Student: The target is a bacterial co-chaperone DjlA N-terminal domain-containing protein: MNTLNWSKKEFEVYVLLFAAHCNHFESQEEQEYILNRVDENLYNKIHTEVVIDSEETNLNKIQQYLSENDFSQSEKEALIKDIKNVFFADGTVDAIEKKIFALLKKIID

The starting design is a 67-residue minibinder: SSPPEELDALIRRAERLIARLGDRADPNVRDLFELVVRNKHGKNIERTIMLARFVVPVAEQRLKNLQ

Structure prediction before any mutation:
């Protein structure tokens, strides 16, 4: 099994950028939310990886990292909260966005 | 391939995966797939393709987890 060479912070950024891509094609508000929480060099590195990877690869890498690295319940809850904040950052939430969020939450739980 | 051809391929793939899952398919996956099909000829094809590209790997992963 190939080990993903990410810190937990890099993994979190990858997940948030994937969520933003799935939801709104990385709106300015979503980008600003993530950039306020991470170093710009880290952001740019991981953003490039997310964009180059297919959606299938994105999901496979996320699940692989979760299987190879222990996350506490509180760490999972914090990540889910961050994903929610990305999806709902500018206040407009439709039924499609809620379904995408529900599926991402199941992947993390 | 062109955007309509890609969407057709994604729809066929998702349909097969959801059929194999049967009653075990996540209701959100079924709902998103239904929206993709209903909007196949709609005005926002890029969004519809993105939804299909999301649905396919989610359904595929579910099937792998059940096997």
């Amino acid at each position: 099994m190939n080990t993903l060479n990410w810190s937990k912070k890099e993994f979190e950024v990858y997940v948030l950028l994937f969520a933003a891509h799935c939801n709104h094609f990385e709106s300015q508000e979503e980008q600003e939310y993530i950039l306020n929480r991470v170093d710009e060099n880290l952001y740019n590195k991981i953003h490039t990886e997310v964009v180059i990877d297919s959606e299938e690869t994105n999901l496979n890498k996320i699940q692989q990292y979760l299987s190879e690295n222990d996350f506490s319940q509180s760490e999972k809850e914090a990540l889910i909260k961050d994903i929610k904040n990305v999806f709902f950052a500018d206040g407009t939430v439709d039924a499609i966005e809620k379904k995408i969020f529900a599926l991402l939450k199941k992947i993390i739980d | 391939s062109s955007p309509p051809e890609e969407l057709d391929a994604l729809i066929r793939r998702a349909e097969r995966l959801i059929a194999r899952l049967g009653d075990r398919a996540d209701p959100n996956v079924r709902d998103l797939f239904e929206l993709v099909v209903r909007n196949k000829h709609g005005k926002n094809i890029e969004r519809t393709i993105m939804l299909a590209r999301f649905v396919v790997p989610v359904a595929e992963q579910r099937l792998k987890n059940l096997q």

Where do they meet?

Tutor: The site on the target is mostly helical. It has a hydrophobic patch, including Phe18, Cys22, Ile96, Ile100, Leu103 and Leu104, along with acidic Glu55 and Glu56 and basic Lys99 and Lys106. The binder meets it with helices 2 and 3 and a loop. Every structure and outcome here is computed, with no binding measured.

Student: The first round is P57A, in helix 3. True or false: this variant binds less tightly than the start.

Tutor: False; it is predicted to bind far more tightly. Pro57 touches the target's Glu55, Glu56 and Leu59. Alanine keeps both glutamate contacts, and the binder's Gln61 gains a hydrogen bond to the backbone of target Leu59. Proline lacks the amide hydrogen a helix uses, so removing it probably lets helix 3 sit better. This variant becomes the parent sequence, on which the next edit is made.

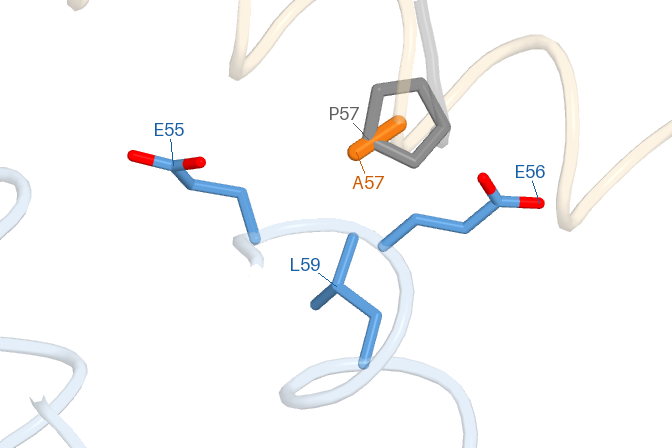
P57A with the old side chain gray, the new one orange, and target Glu55, Glu56 and Leu59 blue. Throughout, dashed lines are the polar contacts of just the one model drawn; a bond that most other predictions lack is treated as absent in the text.

Student: Tell me plainly whether M50Y helps or harms binding.

Tutor: It harms predicted binding, so Met50 stays. In the parent sequence, this helix 3 methionine rests on the target's Phe25. Tyrosine also reaches target His21, Cys22 and Glu55, while the binder's Glu60 comes off target Glu56. The rigid ring may be harder to accommodate, even though it touches more.

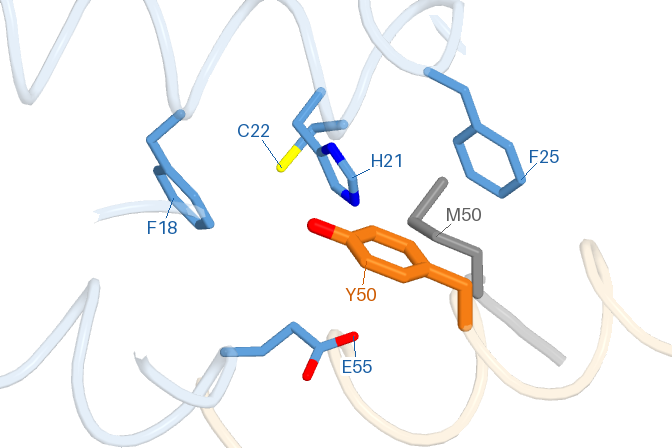
M50Y with target His21, Cys22, Phe25 and Glu55.

Student: I need a binder at least as good as the parent sequence. Does F54I clear that bar?

Tutor: No, it is predicted to fall far short. From helix 3, Phe54 reaches the target's Phe18, Cys22, Ile100, Leu103 and Leu104. Isoleucine touches only target Glu55, and the binder's Asp26, Leu32 and Met50 lose packing too. A short, branched side chain seems unable to fill that hydrophobic pocket.

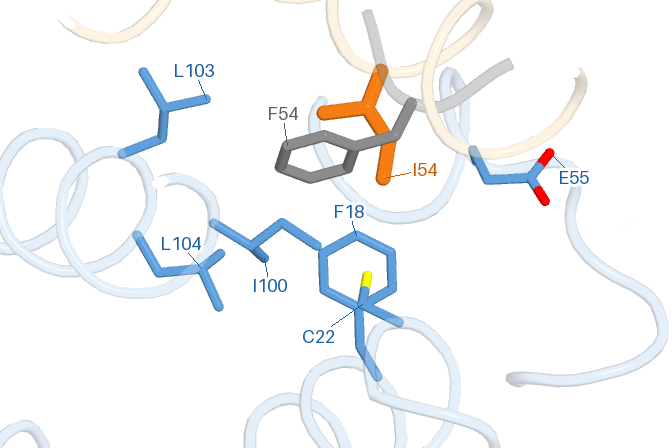
F54I with target Phe18, Cys22, Glu55, Ile100, Leu103 and Leu104.

Student: Will N28D, in helix 2, let the binder engage the target more strongly?

Tutor: No, less strongly, by the prediction. Like Asn28, aspartate lies against the target's Lys99 and Leu103, and it adds salt bridges to Lys99 and Lys106. However, the binder's Asp26 and Leu32 lose touch with target Leu103 and Ile96, respectively. The new charge pairs apparently do not repay the lost packing.

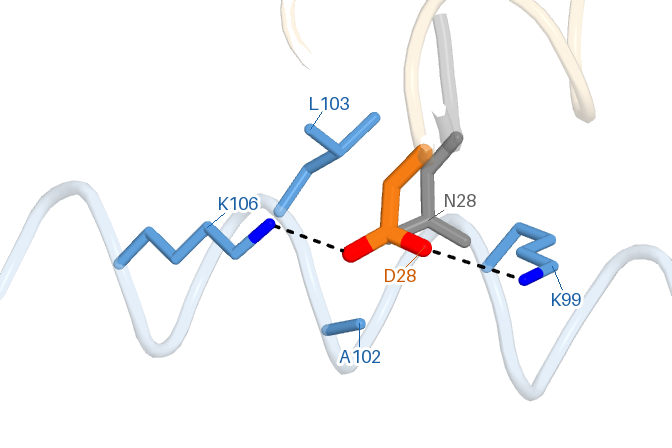
N28D with target Lys99, Ala102, Leu103 and Lys106.

Student: If we swap in F54H, does the binder hold on any differently?

Tutor: Yes, its computed hold is far weaker. No reliable bound arrangement emerges, so there are no new contacts to describe. Histidine offers a ring, but one smaller and more polar than phenylalanine's, probably a poor match for the pocket around the target's Phe18 and Ile100.

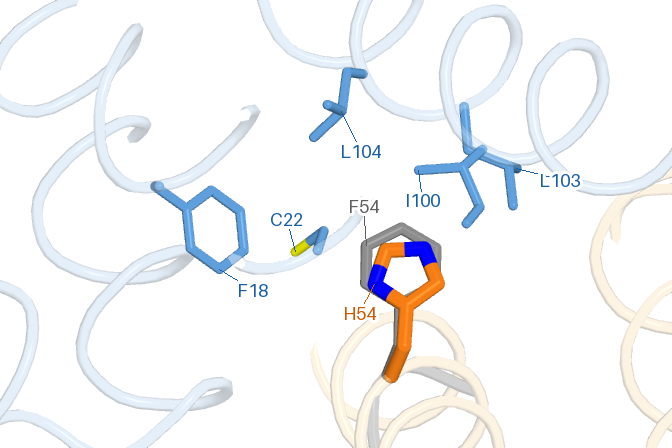
F54H laid onto the parent sequence's pose, with target Phe18, Cys22, Ile100, Leu103 and Leu104.

Student: True or false: N28Q binds less tightly than the parent sequence.

Tutor: True, and the predicted loss is large. Asn28 sits against the target's Lys99 and Leu103, whereas the glutamine variant cannot be placed with confidence. The amide is the same and the chain just one carbon longer, which suggests that room is limited here.

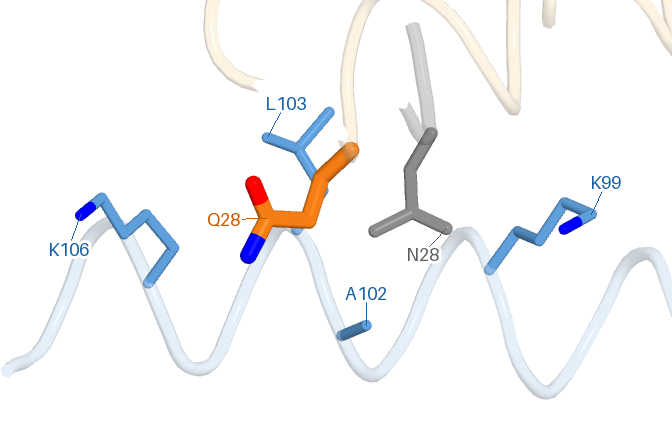
N28Q with target Lys99, Ala102, Leu103 and Lys106.

Student: Plainly, does F54W help or harm?

Tutor: It harms predicted binding greatly. Phenylalanine's seat among the target's hydrophobic residues gives way to an uncertain placement of the binder. Tryptophan is aromatic and largely nonpolar too, so its extra bulk is the likely problem.

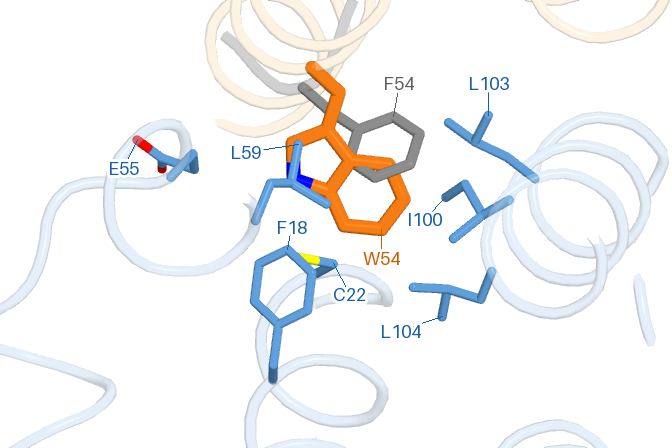
F54W with target Phe18, Cys22, Leu59, Ile100, Leu103 and Leu104.

Student: Is L35I, in helix 2, at least as good as the parent sequence?

Tutor: Yes, it is predicted to surpass it. Leucine and isoleucine both lean on the target's Ile96, and elsewhere the binder's Gln61 gains a hydrogen bond to target Gln63. The different branching may adjust how the binder sits, though the local contacts do not explain the gain. L35I joins P57A in the parent sequence.

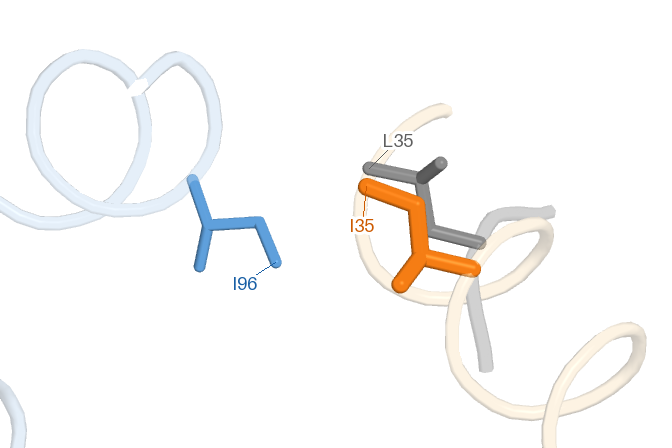
L35I with target Ile96.

Student: Will R62E make the binder engage more strongly?

Tutor: No, about as strongly, as modelled. Arg62, in helix 3, has no consistent contact with the target. Glutamate forms a salt bridge with target Lys106, and the binder's Val58 picks up target Leu103. Pairing charges costs them some hydration, which may cancel the benefit. The edit is not carried forward.

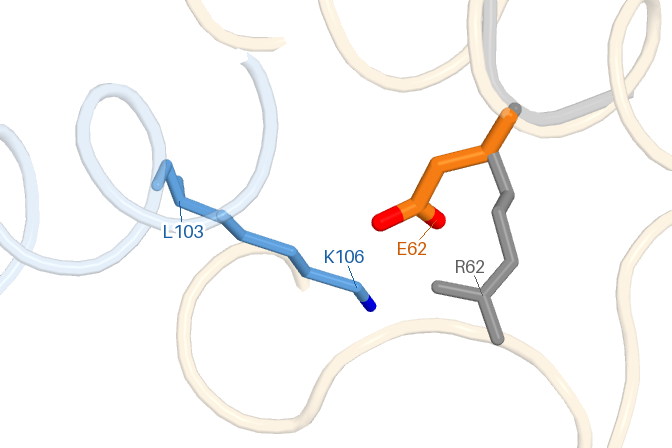
R62E with target Leu103 and Lys106.

Student: With L51K swapped in, does the hold change?

Tutor: Yes, the binder is expected to lose much of its hold. Leu51, in helix 3, nestles against the target's Ile96 and Ile100. Lysine still touches both and hydrogen-bonds to the backbone of target Asn23, but the binder's Leu32 leaves Ile96. Burying a charge beside those isoleucines probably costs more than the hydrogen bond returns.

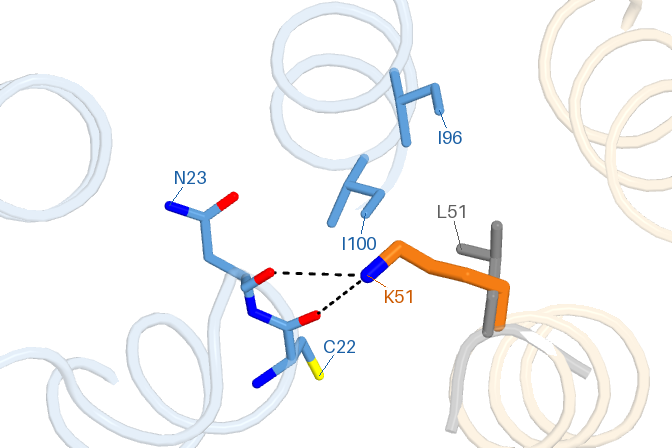
L51K with target Cys22, Asn23, Ile96 and Ile100.

Student: True or false: L32E binds less tightly than the parent sequence.

Tutor: True, far less tightly in the prediction. Leu32, in helix 2, contacts the target's Ile96 and Lys99; with glutamate, no dependable complex emerges. An acid could in principle pair with that lysine, but nonpolar cover for Ile96 seems to matter more.

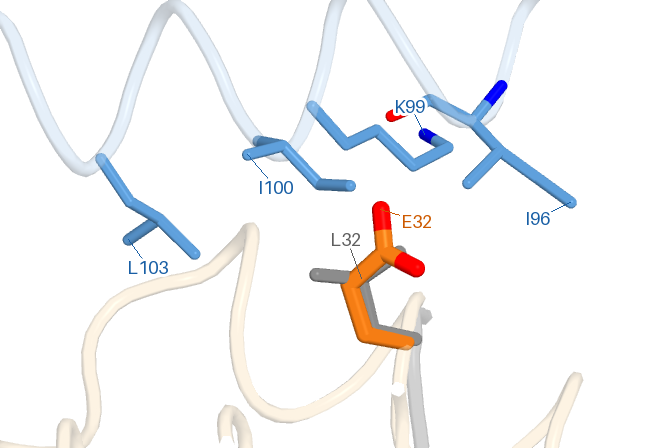
L32E laid onto the parent sequence's pose, with target Ile96, Lys99, Ile100 and Leu103.

Student: Tell me whether N28W helps or harms.

Tutor: It harms modelled binding severely and leaves the binder's position unresolved. The large ring probably cannot fit where Asn28 meets the target's Lys99 and Leu103. That agrees with the earlier rounds, where aspartate, closest to asparagine in size, costs less than glutamine.

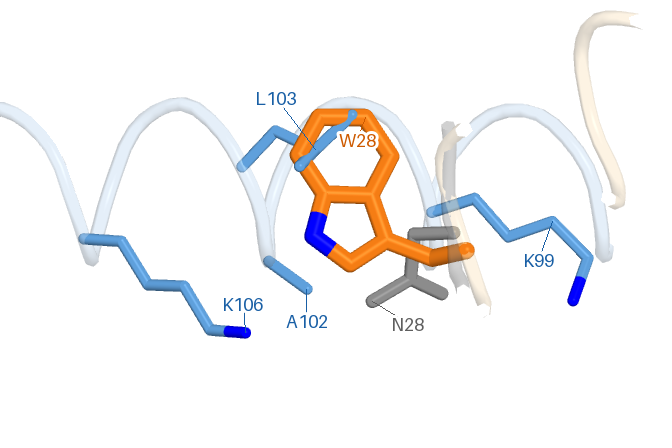
N28W laid onto the parent sequence's pose, with target Lys99, Ala102, Leu103 and Lys106.

Student: Does E60Y clear the bar set by the parent sequence?

Tutor: Yes, it roughly matches it in the prediction. Glu60, in helix 3, lies against the target's Glu56, an acid beside an acid. Tyrosine keeps the contact without the like charge, but the binder's Met50 loses target Cys22. These effects may offset each other, and the parent sequence keeps Glu60.

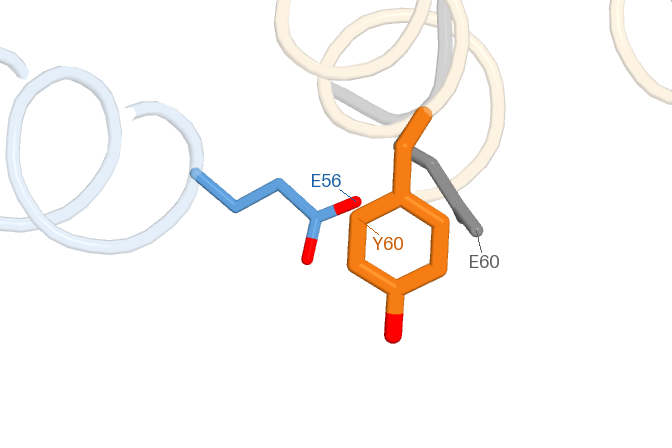
E60Y with target Glu56.

Student: Will F54L give stronger engagement?

Tutor: No, the predicted engagement is weaker. Leucine retains the target's Cys22 and Ile100 but gives up Phe18, Leu103 and Leu104. The binder also loses Arg13's salt bridge to target Glu56 and Leu32's contact with target Ile96. Partly filling the pocket may be why leucine suffers less than isoleucine, histidine or tryptophan.

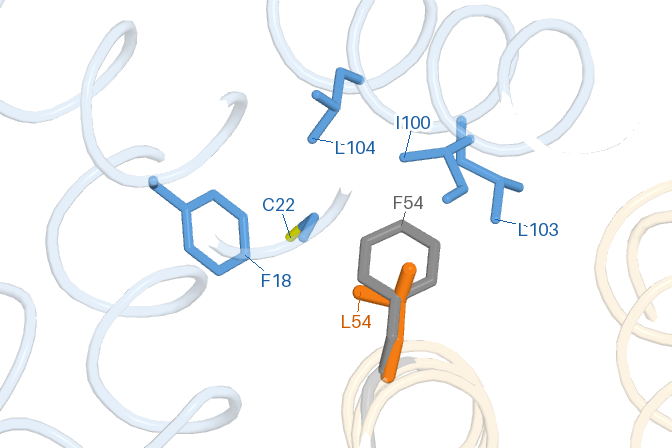
F54L with target Phe18, Cys22, Ile100, Leu103 and Leu104.

Student: If we swap in D26L, does the binder hold on differently?

Tutor: Yes, its predicted hold drops sharply. Asp26, in the loop before helix 2, touches the target's Leu103 and forms a salt bridge with Lys106. The leucine variant has no trustworthy placement, plausibly because it cannot supply that charge pair.

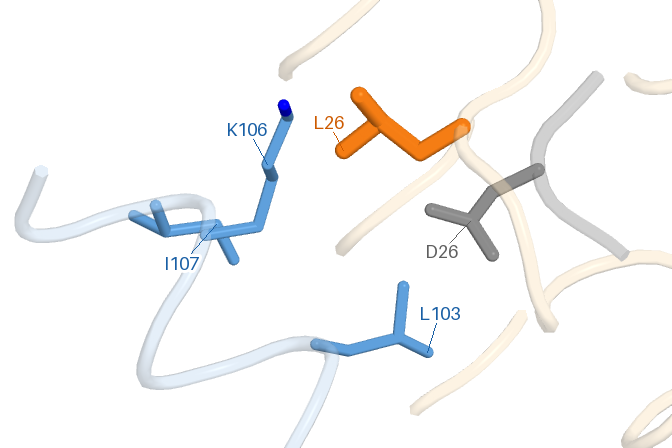
D26L with target Leu103, Lys106 and Ile107.

Student: True or false: D26K binds less tightly than the parent sequence.

Tutor: True; computed binding is far weaker, and again the bound arrangement is uncertain. Lysine would put a positive charge where Asp26 pairs with the target's Lys106. Since neutral leucine also fares badly, losing the aspartate probably matters even without added repulsion.

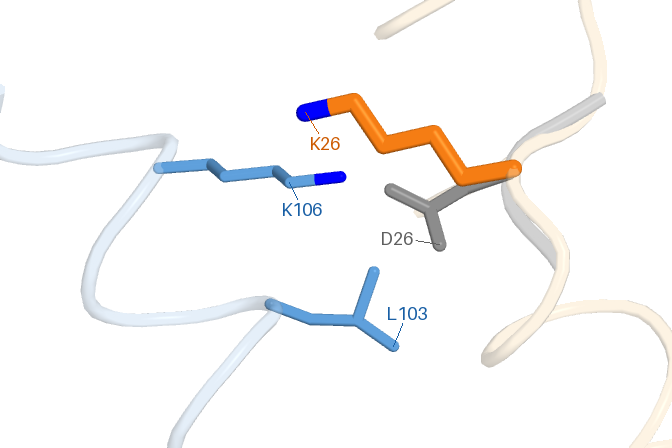
D26K laid onto the parent sequence's pose, with target Leu103 and Lys106.

Student: Put plainly, does R53M help or harm?

Tutor: It harms predicted binding by a wide margin. Arg53, in helix 3, lies against the target's Glu55, and so does methionine, so the contacts leave this unexplained. One possibility is that the positive charge suits this acidic stretch of the target even without a salt bridge.

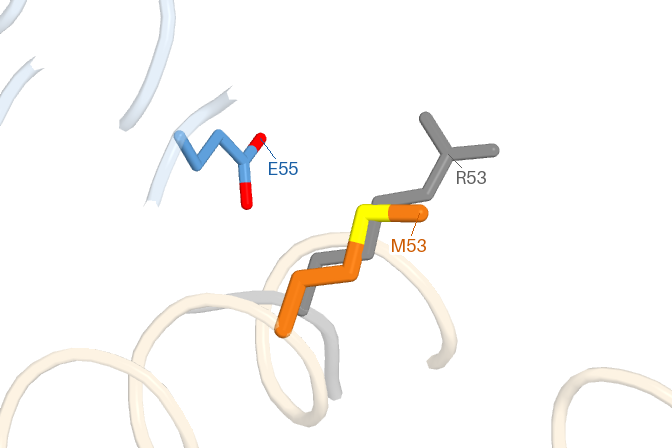
R53M with target Glu55.

Student: I need something no worse than the parent sequence. Does Q61L qualify?

Tutor: Yes, and it is predicted to bind better. Gln61, in helix 3, hydrogen-bonds to the target's Gln63 and the backbone of Leu59. Leucine gives up those bonds, stays against Gln63 and reaches target Ile107, while the binder's Lys64 gains a hydrogen bond to target Asn60. Nonpolar packing seems to suit this spot better. Q61L enters the parent sequence.

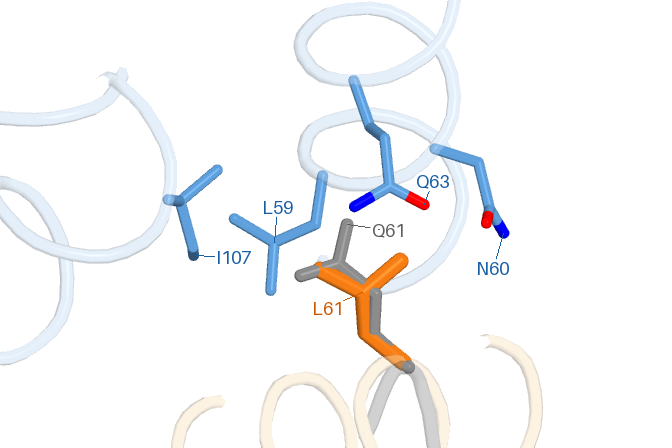
Q61L with target Leu59, Asn60, Gln63 and Ile107.

Student: Will V58M let the binder engage more strongly?

Tutor: No, predicted binding is about the same. Val58, in helix 3, touches the target's Leu59, and methionine extends to Leu103 and Ile107 as well. Meanwhile the binder's Arg47 lets go of target Asn23 and Phe25, and its Leu51 leaves target Ile100. That looks like an even trade, and Val58 stays.

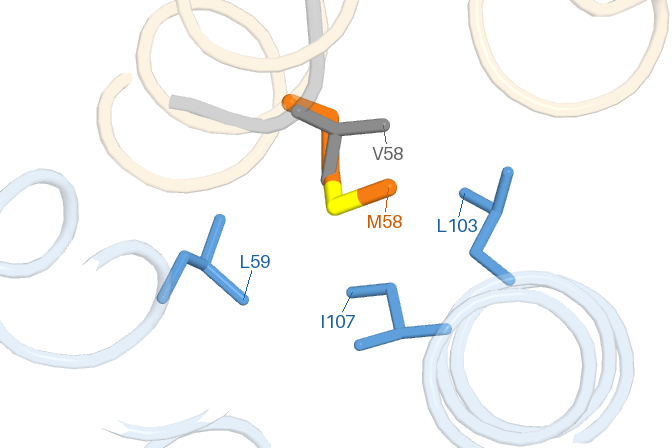
V58M with target Leu59, Leu103 and Ile107.

Student: Which design ranks best overall?

Tutor: The one carrying P57A, L35I and Q61L: SSPPEELDALIRRAERLIARLGDRADPNVRDLFEIVVRNKHGKNIERTIMLARFVVAVAELRLKNLQ

It is predicted to bind far better than the start, with a confidently modelled interface.

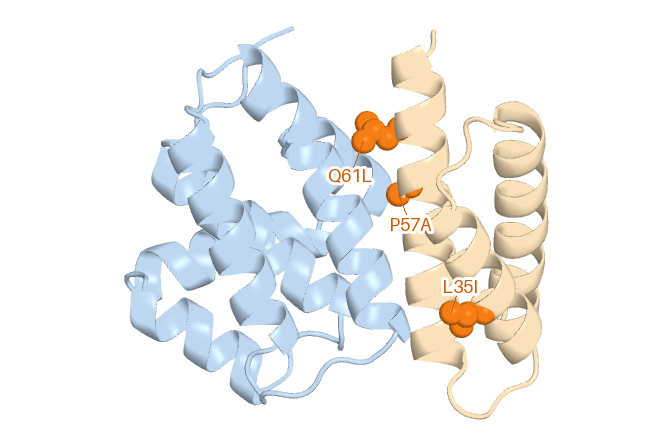
The final complex, with the target pale blue, the binder pale orange and the side chains that differ from the start as orange spheres.

Student: So what does this target want from a binder?

Tutor: The predictions favor a hydrophobic center, with the binder's Phe54 in the pocket around target Phe18 and Ile100, and its Leu32, Ile35 and Leu51 against target Ile96. Along helix 3, they prefer alanine to proline at 57, leucine to glutamine at 61, and methionine to tyrosine at 50. Among polar residues, they favor acidic Asp26 facing target Lys106, compact, neutral Asn28 beside target Lys99, and Arg53 near target Glu55.

They argue against putting a charge at binder positions 32 or 51, enlarging 28, or changing the size or polarity of 54. Positions 58, 60 and 62 tolerate the edits tried without a predicted gain, so weigh any new contact against those it displaces.